The target is a cyclic nucleotide-binding domain-containing protein from Thalassiosira oceanica.

Target sequence: MIQKRVSKGDAEAINHLAGQYFKGYLGLTKDIPRAIELWIEAAELGSVEAHYNLGFIYSVEEDKPRGIRHWQEAAMKGHVFSRHMLGNSEFNEGNCKLAVQHWMISAKLGCEHSLDNIKKMFIDGEATKAHYAEALRGYGDAVEETTSHQREKAKRLCV

Starting minibinder sequence: MSKFKTADPEFQKIVDEAMEMAEQGYSMDDILEDHEETYGKDTAFSNGIYIVLVALLEKFEAQ

Predicted complex (target, then binder):
Amino acid sequence: MIQKRVSKGDAEAINHLAGQYFKGYLGLTKDIPRAIELWIEAAELGSVEAHYNLGFIYSVEEDKPRGIRHWQEAAMKGHVFSRHMLGNSEFNEGNCKLAVQHWMISAKLGCEHSLDNIKKMFIDGEATKAHYAEALRGYGDAVEETTSHQREKAKRLCV
Amino acid sequence: MSKFKTADPEFQKIVDEAMEMAEQGYSMDDILEDHEETYGKDTAFSNGIYIVLVALLEKFEAQ
Repeated sequence: MIQKRVSKGDAEAINHLAGQYFKGYLGLTKDIPRAIELWIEAAELGSVEAHYNLGFIYSVEEDKPRGIRHWQEAAMKGHVFSRHMLGNSEFNEGNCKLAVQHWMISAKLGCEHSLDNIKKMFIDGEATKAHYAEALRGYGDAVEETTSHQREKAKRLCV
Repeated sequence: MSKFKTADPEFQKIVDEAMEMAEQGYSMDDILEDHEETYGKDTAFSNGIYIVLVALLEKFEAQ
């Protein structure tokens, strides 16, 4: 019996379709329940973006633990803004140390919003100068790496 | 009825302002169009807010 392999491309295609129903694009009537069903399916198939989107859906539905689990899945797969949202969730629970830990990770991956939140905590006395200095350096390195990659890509496209 | 709270002051401000527009009688479509025109639709930040707005506005209109 041959087990069918699920590709990541299929999962993200389902995620994209869910977004079309959610926004009502391409002649579709908005269908929020169907969009959520498709995001749940896409997430089960490994869609990182579907996990990210569902984190918000469950937060609005006041199922915060389920929303956080979705953001955890996306963050484990490298989704930068999901890591940022985990920091926000810890902060809202009063867990400032854990919030800074999450925001440090996402800032070093290039998330300006996480860097801004660490700066605010430093100004308010809830994070150290060392935290902010490290976040700022890591953010700067991430931005420089992105810019260098774009310059390298542009060089390959030049004839 | 349903509320969304985040640590991001800008994120929270945008959500709160959109819900105020809904209370003033603006349609969901007008509010969502204004959001996309103001903040774009190609960042994780703007897309995350969009999802929250749709979910909250759907609940608001169902009242």

All structures and binding outcomes described here are computational predictions, and none has been measured.

The first design carried A7K. In the starting binder, A7 sat in a loop with its methyl group against the target's N88, F91 and W103. The mutation was predicted to destabilize the complex severely and was dropped. The lysine still reached F91 and W103 but no longer met N88. Its binder neighbour D8 lost its hydrogen bonds to the target's H84, N88 and N117 and turned to H113 instead. The long side chain probably could not fit without shifting the loop around it.

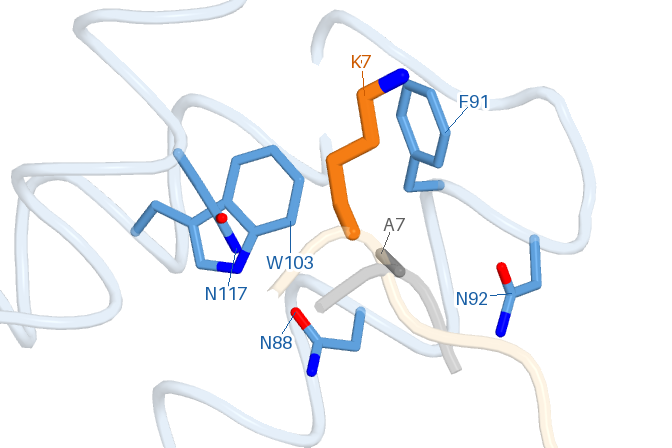
The A7K site with target residues N88, F91, N92, W103 and N117, showing the old side chain in gray, the new one in orange and the target's residues in blue. Here and below, any dashes link polar atoms that lie close in one sampled model; the text follows the consensus of the predictions, so the two can differ.

In the same loop, D8S shortened the aspartate that lay against the target's H84 and hydrogen-bonded to H84, N88 and N117. The predicted complex was less stable, so the starting binder remained the current lead. Serine found no lasting partner, and the binder's F4, A7 and E36 lost contacts with the target's F56, N88 and Y25, respectively. A carboxylate can accept hydrogen bonds from several directions, and a short, neutral hydroxyl apparently could not take its place.

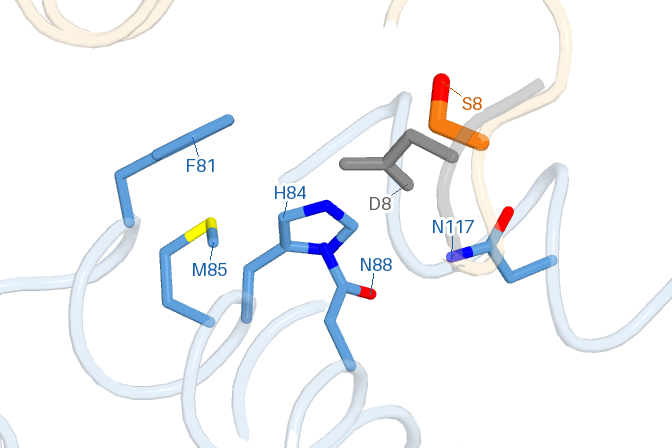
The D8S site with target residues F81, H84, M85, N88 and N117.

A55L enlarged an alanine in the binder's third helix that touched only the target's V60. This change was predicted to stabilize the complex, and the design became the current lead. Leucine kept V60 and also reached the target's F22 and I57, although the binder's V54 drew away from target I32, and L56 from V60. Alanine had likely left part of a hydrophobic patch uncovered, which a longer side chain could bury.

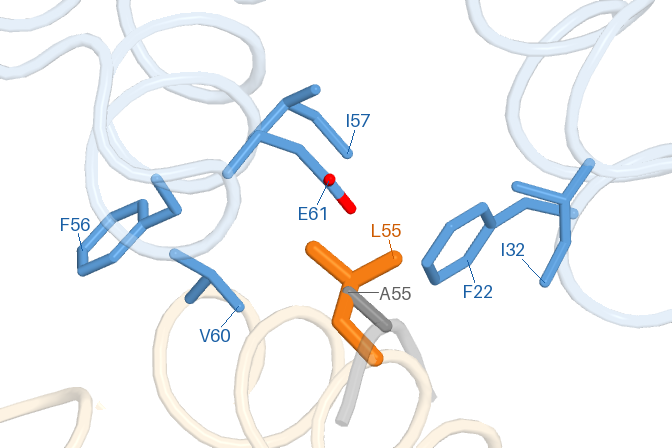
Binder mutation A55L among the target's F22, I32, F56, I57, V60 and E61.

Near the start of that helix, F45N put a small amide in place of a ring that rested on the target's F81 and H113. A large predicted destabilization followed, and phenylalanine was retained. The asparagine only grazed the target's K23. The binder's A44 lost both its packing and its backbone hydrogen bond with target Y52, and a salt bridge between binder E36 and target K23 disappeared. The ring seems to have both buried surface and held this end of the helix in position.

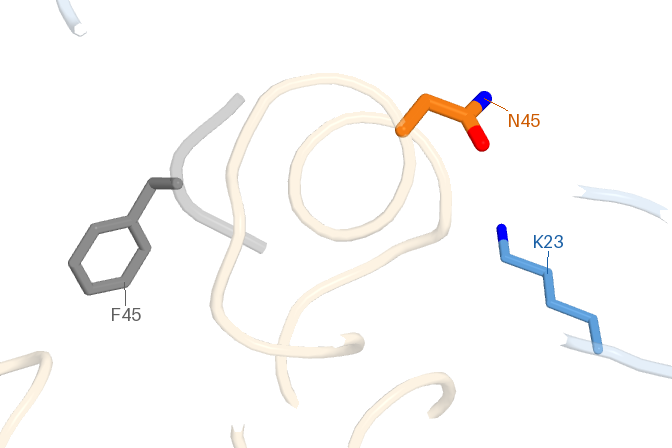
F45N and the target's K23, with the earlier binder superimposed on the new pose.

The next design, A7E, placed an acid where alanine nestled against the target's N88, F91 and W103. It was predicted to destabilize the complex and was set aside. Glutamate left those partners for the target's N92, and the binder's T6 lost its hydrogen bond to N88. Farther away, binder E36 and K59 lost polar links to target K23 and V60, respectively. Since long side chains of both charges had fared poorly here, size was a likelier cause than the sign of the charge.

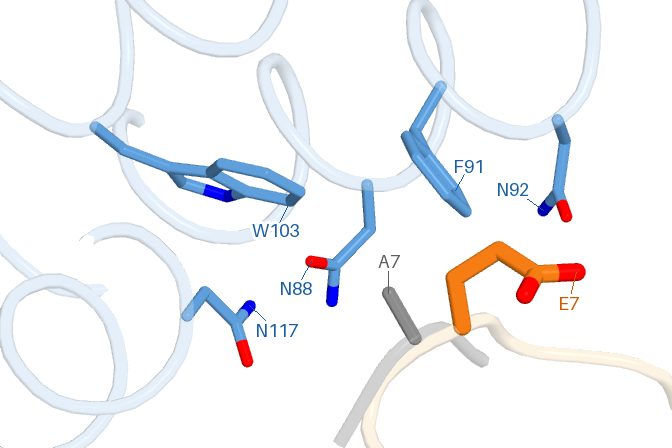
A7E beside the target's N88, F91, N92, W103 and N117.

In the binder's second helix, D29E lengthened an aspartate that only brushed the target's K30 in the current lead. Predicted stability was essentially unchanged, and the mutation was not adopted. The glutamate made no persistent target contact, while the binder's E58 formed a salt bridge with K30. Position 29 appeared too peripheral for the length of its acid to matter much.

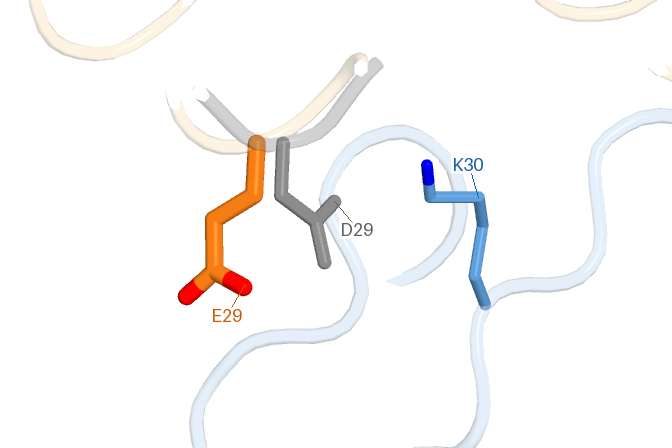
The D29E site with the target's K30.

F11D exchanged a phenylalanine in the binder's first helix, which leaned on the target's F56, for aspartate. The modelled complex was destabilized, and the current lead stood. Aspartate had no steady hold on the target, and no other contacts changed. The cost was therefore probably local, since a short, charged group that prefers water is a poor cover for an aromatic ring.

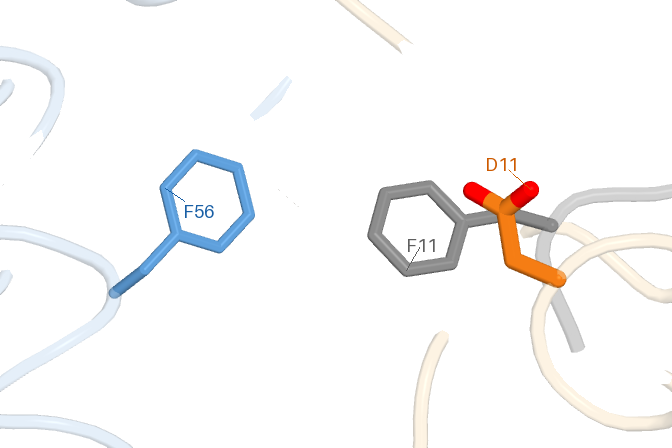
Binder mutation F11D and target residue F56.

A7G and A44P were then tested together. The binder's A7 touched the target's N88, F91 and W103, while A44, in the third helix, lay against Y52 and F81 and hydrogen-bonded to Y52 through its backbone. The pair was predicted to leave stability about the same and was not carried forward. Proline preserved the contacts of A44, in keeping with its general tolerance near the start of a helix. Glycine gave up the packing of A7 but made a backbone hydrogen bond to the target's N92.

Elsewhere, the binder's T6 now bonded to target N88 through its backbone, E10 bonded to target H113, and F11 reached target M85. These gains may have offset the missing methyl group, although the effects of the two mutations could not be separated.

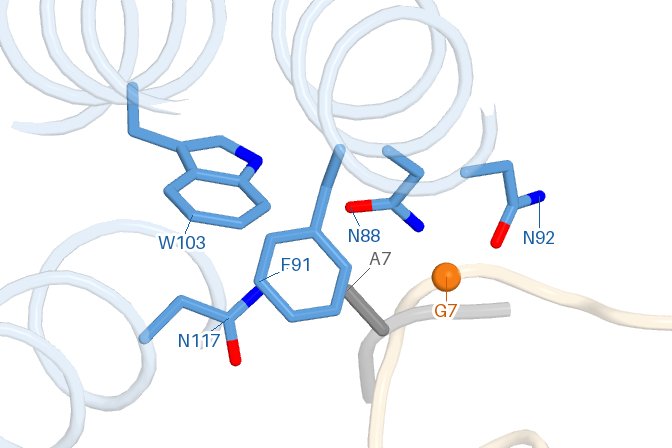
The A7G site with target residues N88, F91, N92, W103 and N117.

E58K reversed the charge of a third-helix glutamate that made only glancing contact with the target's K30 and I32. The predicted complex became more stable, and E58K joined A55L in the current lead. Lysine settled against I32, while the binder's D8 gained a hydrogen bond to target H113 and L55 lost contact with target F22. The hydrocarbon stem of lysine may have suited I32 better than glutamate did. No new salt bridge appeared, so the contacts left the role of charge unclear.

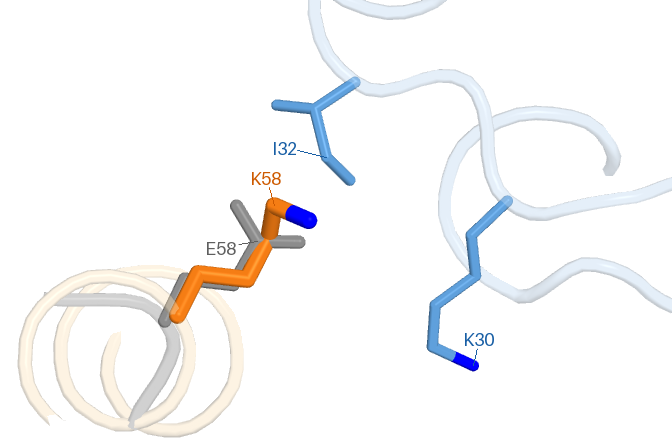
E58K next to the target's K30 and I32.

Another design combined T6M with I51G. The binder's loop residue T6 hydrogen-bonded to the target's N88, and I51, in the third helix, sat among the target's F22, W39, N53, F56 and I57. Together the mutations were predicted to destabilize the complex greatly, and both were discarded. No reliable bound arrangement emerged, so new contacts could not be assigned. Glycine would be expected to leave a hydrophobic cavity and weaken the helix, while methionine lacks the hydroxyl of threonine. Either change could have contributed.

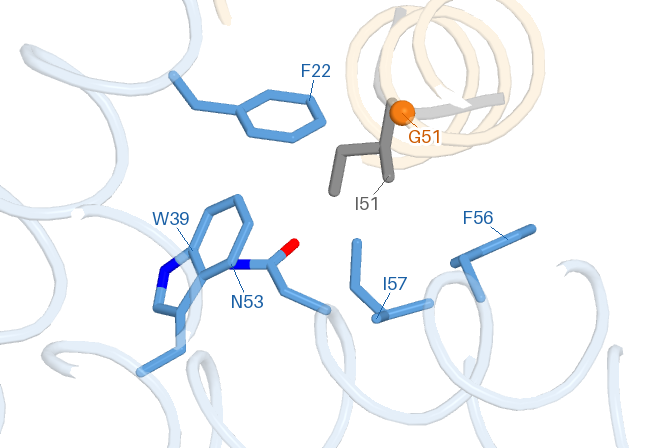
The I51G site with the target's F22, W39, N53, F56 and I57.

E10K and K41T changed two binder residues at the margins of the interface. E10, in the first helix, scarcely met the target's H113, and K41, in a loop, just skimmed the target's Y25. This pair was predicted to stabilize the complex, and both mutations entered the current lead. K10 lay along H113 and formed a salt bridge with the target's D116, while T41 packed against the target's K23 and hydrogen-bonded to it.

The binder also gained hydrogen bonds from the A7 backbone to target N117 and from N47 to target N53, along with contact between M28 and target K30, though E36 lost its salt bridge to K23. Placing a positive charge near D116 and removing one near K23 both made electrostatic sense, but neither mutation was tested alone.

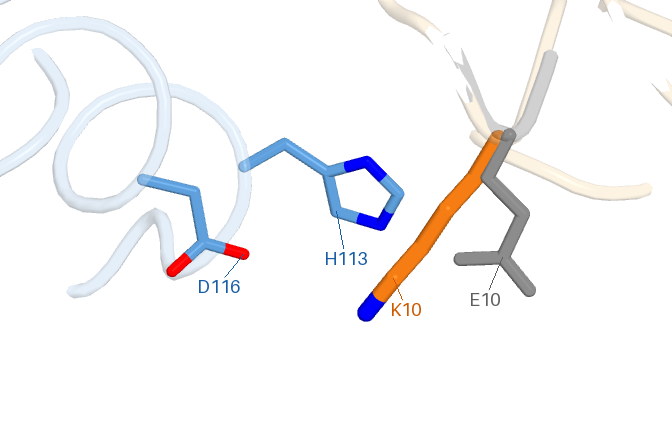
Binder mutation E10K with the target's H113 and D116.

Leucine was next introduced at two sites, through A7L and Y50L. The binder's A7 had its packing against the target's N88, F91 and W103 and its backbone bond to N117, while Y50, in the third helix, covered the target's F22 and K23. Predicted stability fell sharply, and neither mutation was kept. L7 retained only F91 and W103, and L50 only K23. The binder's D8 no longer packed against target H84 and H113, and T41 lost its hydrogen bond to K23. Crowding at position 7 would fit the earlier lysine and glutamate results, but uncovering F22 may also have mattered.

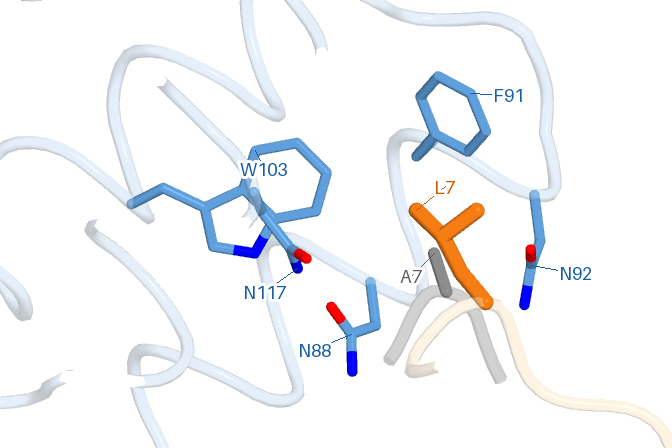
A7L among target residues N88, F91, N92, W103 and N117.

L56I moved the branch point of a third-helix leucine that rested against the target's V60. The change was predicted to be roughly neutral, so leucine stayed. Isoleucine touched V60 only lightly, and the binder's M28 lost contact with target K30. Neither interaction seemed to contribute much stability.

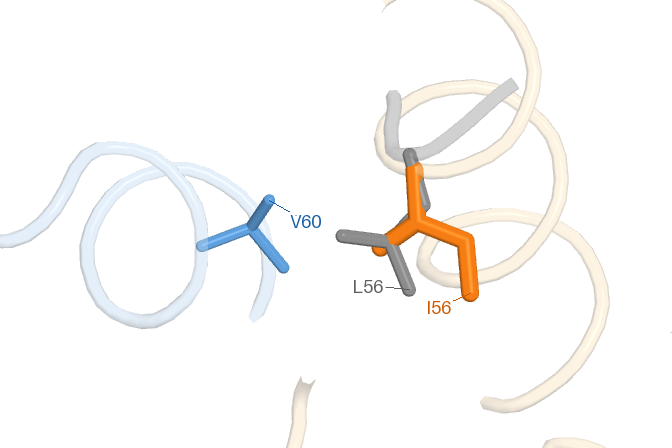
The L56I site beside the target's V60.

Y50F removed the hydroxyl from the binder tyrosine lying over the target's F22 and K23. The computed stability hardly moved, and the current lead kept its tyrosine. Phenylalanine held the same partners with no changes elsewhere, suggesting that the ring supplied the useful contact and the hydroxyl was dispensable.

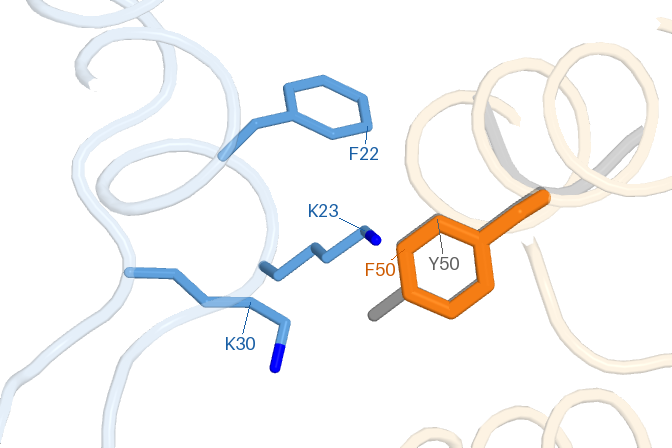
Y50F with target residues F22, K23 and K30.

F4Y was paired with E36L. The binder's loop residue F4 contacted the target's F56 and V60, whereas E36, in the second helix, had only a faint contact with target Y25. The design was predicted neither to stabilize nor to destabilize the complex appreciably and was not taken up. Y4 kept V60 but lost F56, L36 remained at the edge of Y25, and the binder's M28 parted from target K30. Both sites appeared fairly tolerant, although opposing effects could have cancelled.

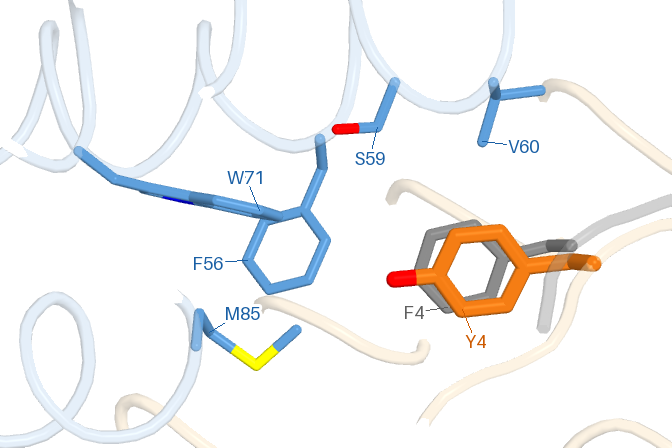
The F4Y site with the target's F56, S59, V60, W71 and M85.

L55R introduced a charge where the binder's leucine, in the current lead, touched the target's F22, I57 and V60. The predicted complex was about as stable as before, and leucine was retained. Arginine lost F22 but kept I57 and V60, reached the target's I32 and E61, and formed a salt bridge with E61. Its hydrocarbon stem probably stood in for leucine while its charged tip found a partner at the rim of the patch.

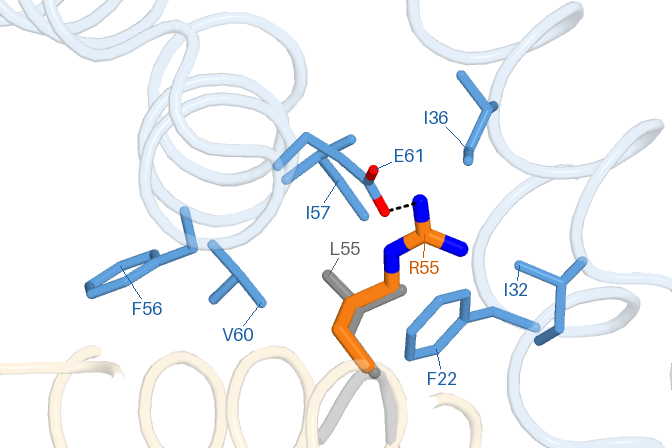
L55R among the target's F22, I32, I36, F56, I57, V60 and E61.

The best design overall carried E10K, K41T, A55L and E58K. It was predicted to form a far more stable complex than the starting binder, and its interface was modelled with confidence.

Final binder sequence: MSKFKTADPKFQKIVDEAMEMAEQGYSMDDILEDHEETYGTDTAFSNGIYIVLVLLLKKFEAQ

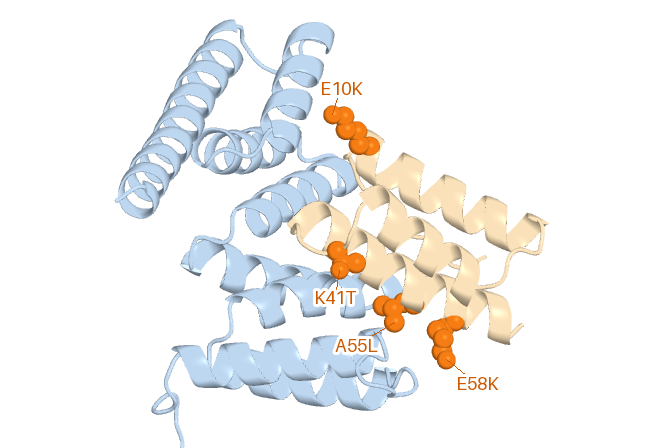
The whole final complex, with the target in pale blue, the binder in pale orange and the side chains from E10K, K41T, A55L and E58K as orange spheres.

Against this target, the predictions favored a binder whose third helix covered the hydrophobic surface around the target's F22, W39, F56, I57 and V60. The binder's I51 sat at the centre of that surface, supported by V52 and V54. Position 55 was best served by more reach than alanine offered, with leucine and arginine faring similarly. Aromatic rings were favored at binder position 45, against target F81 and H113, and at position 11, against target F56. Either tyrosine or phenylalanine suited position 50.

In the binder's early loop, the predictions favored a small residue at position 7 and aspartate at position 8, within hydrogen-bonding reach of the target's H84 and H113. At the edges, they favored lysine at position 58 against target I32, and the combination of K10 near target D116 with T41 near target K23. Binder positions 4, 29, 36, 44 and 56 tolerated the substitutions tried without a predicted gain. The changes to avoid were bulky side chains at position 7, serine in place of D8, and small polar residues in place of F11 or F45. Stripping the side chain from I51 also looked risky, though it was tested only alongside T6M.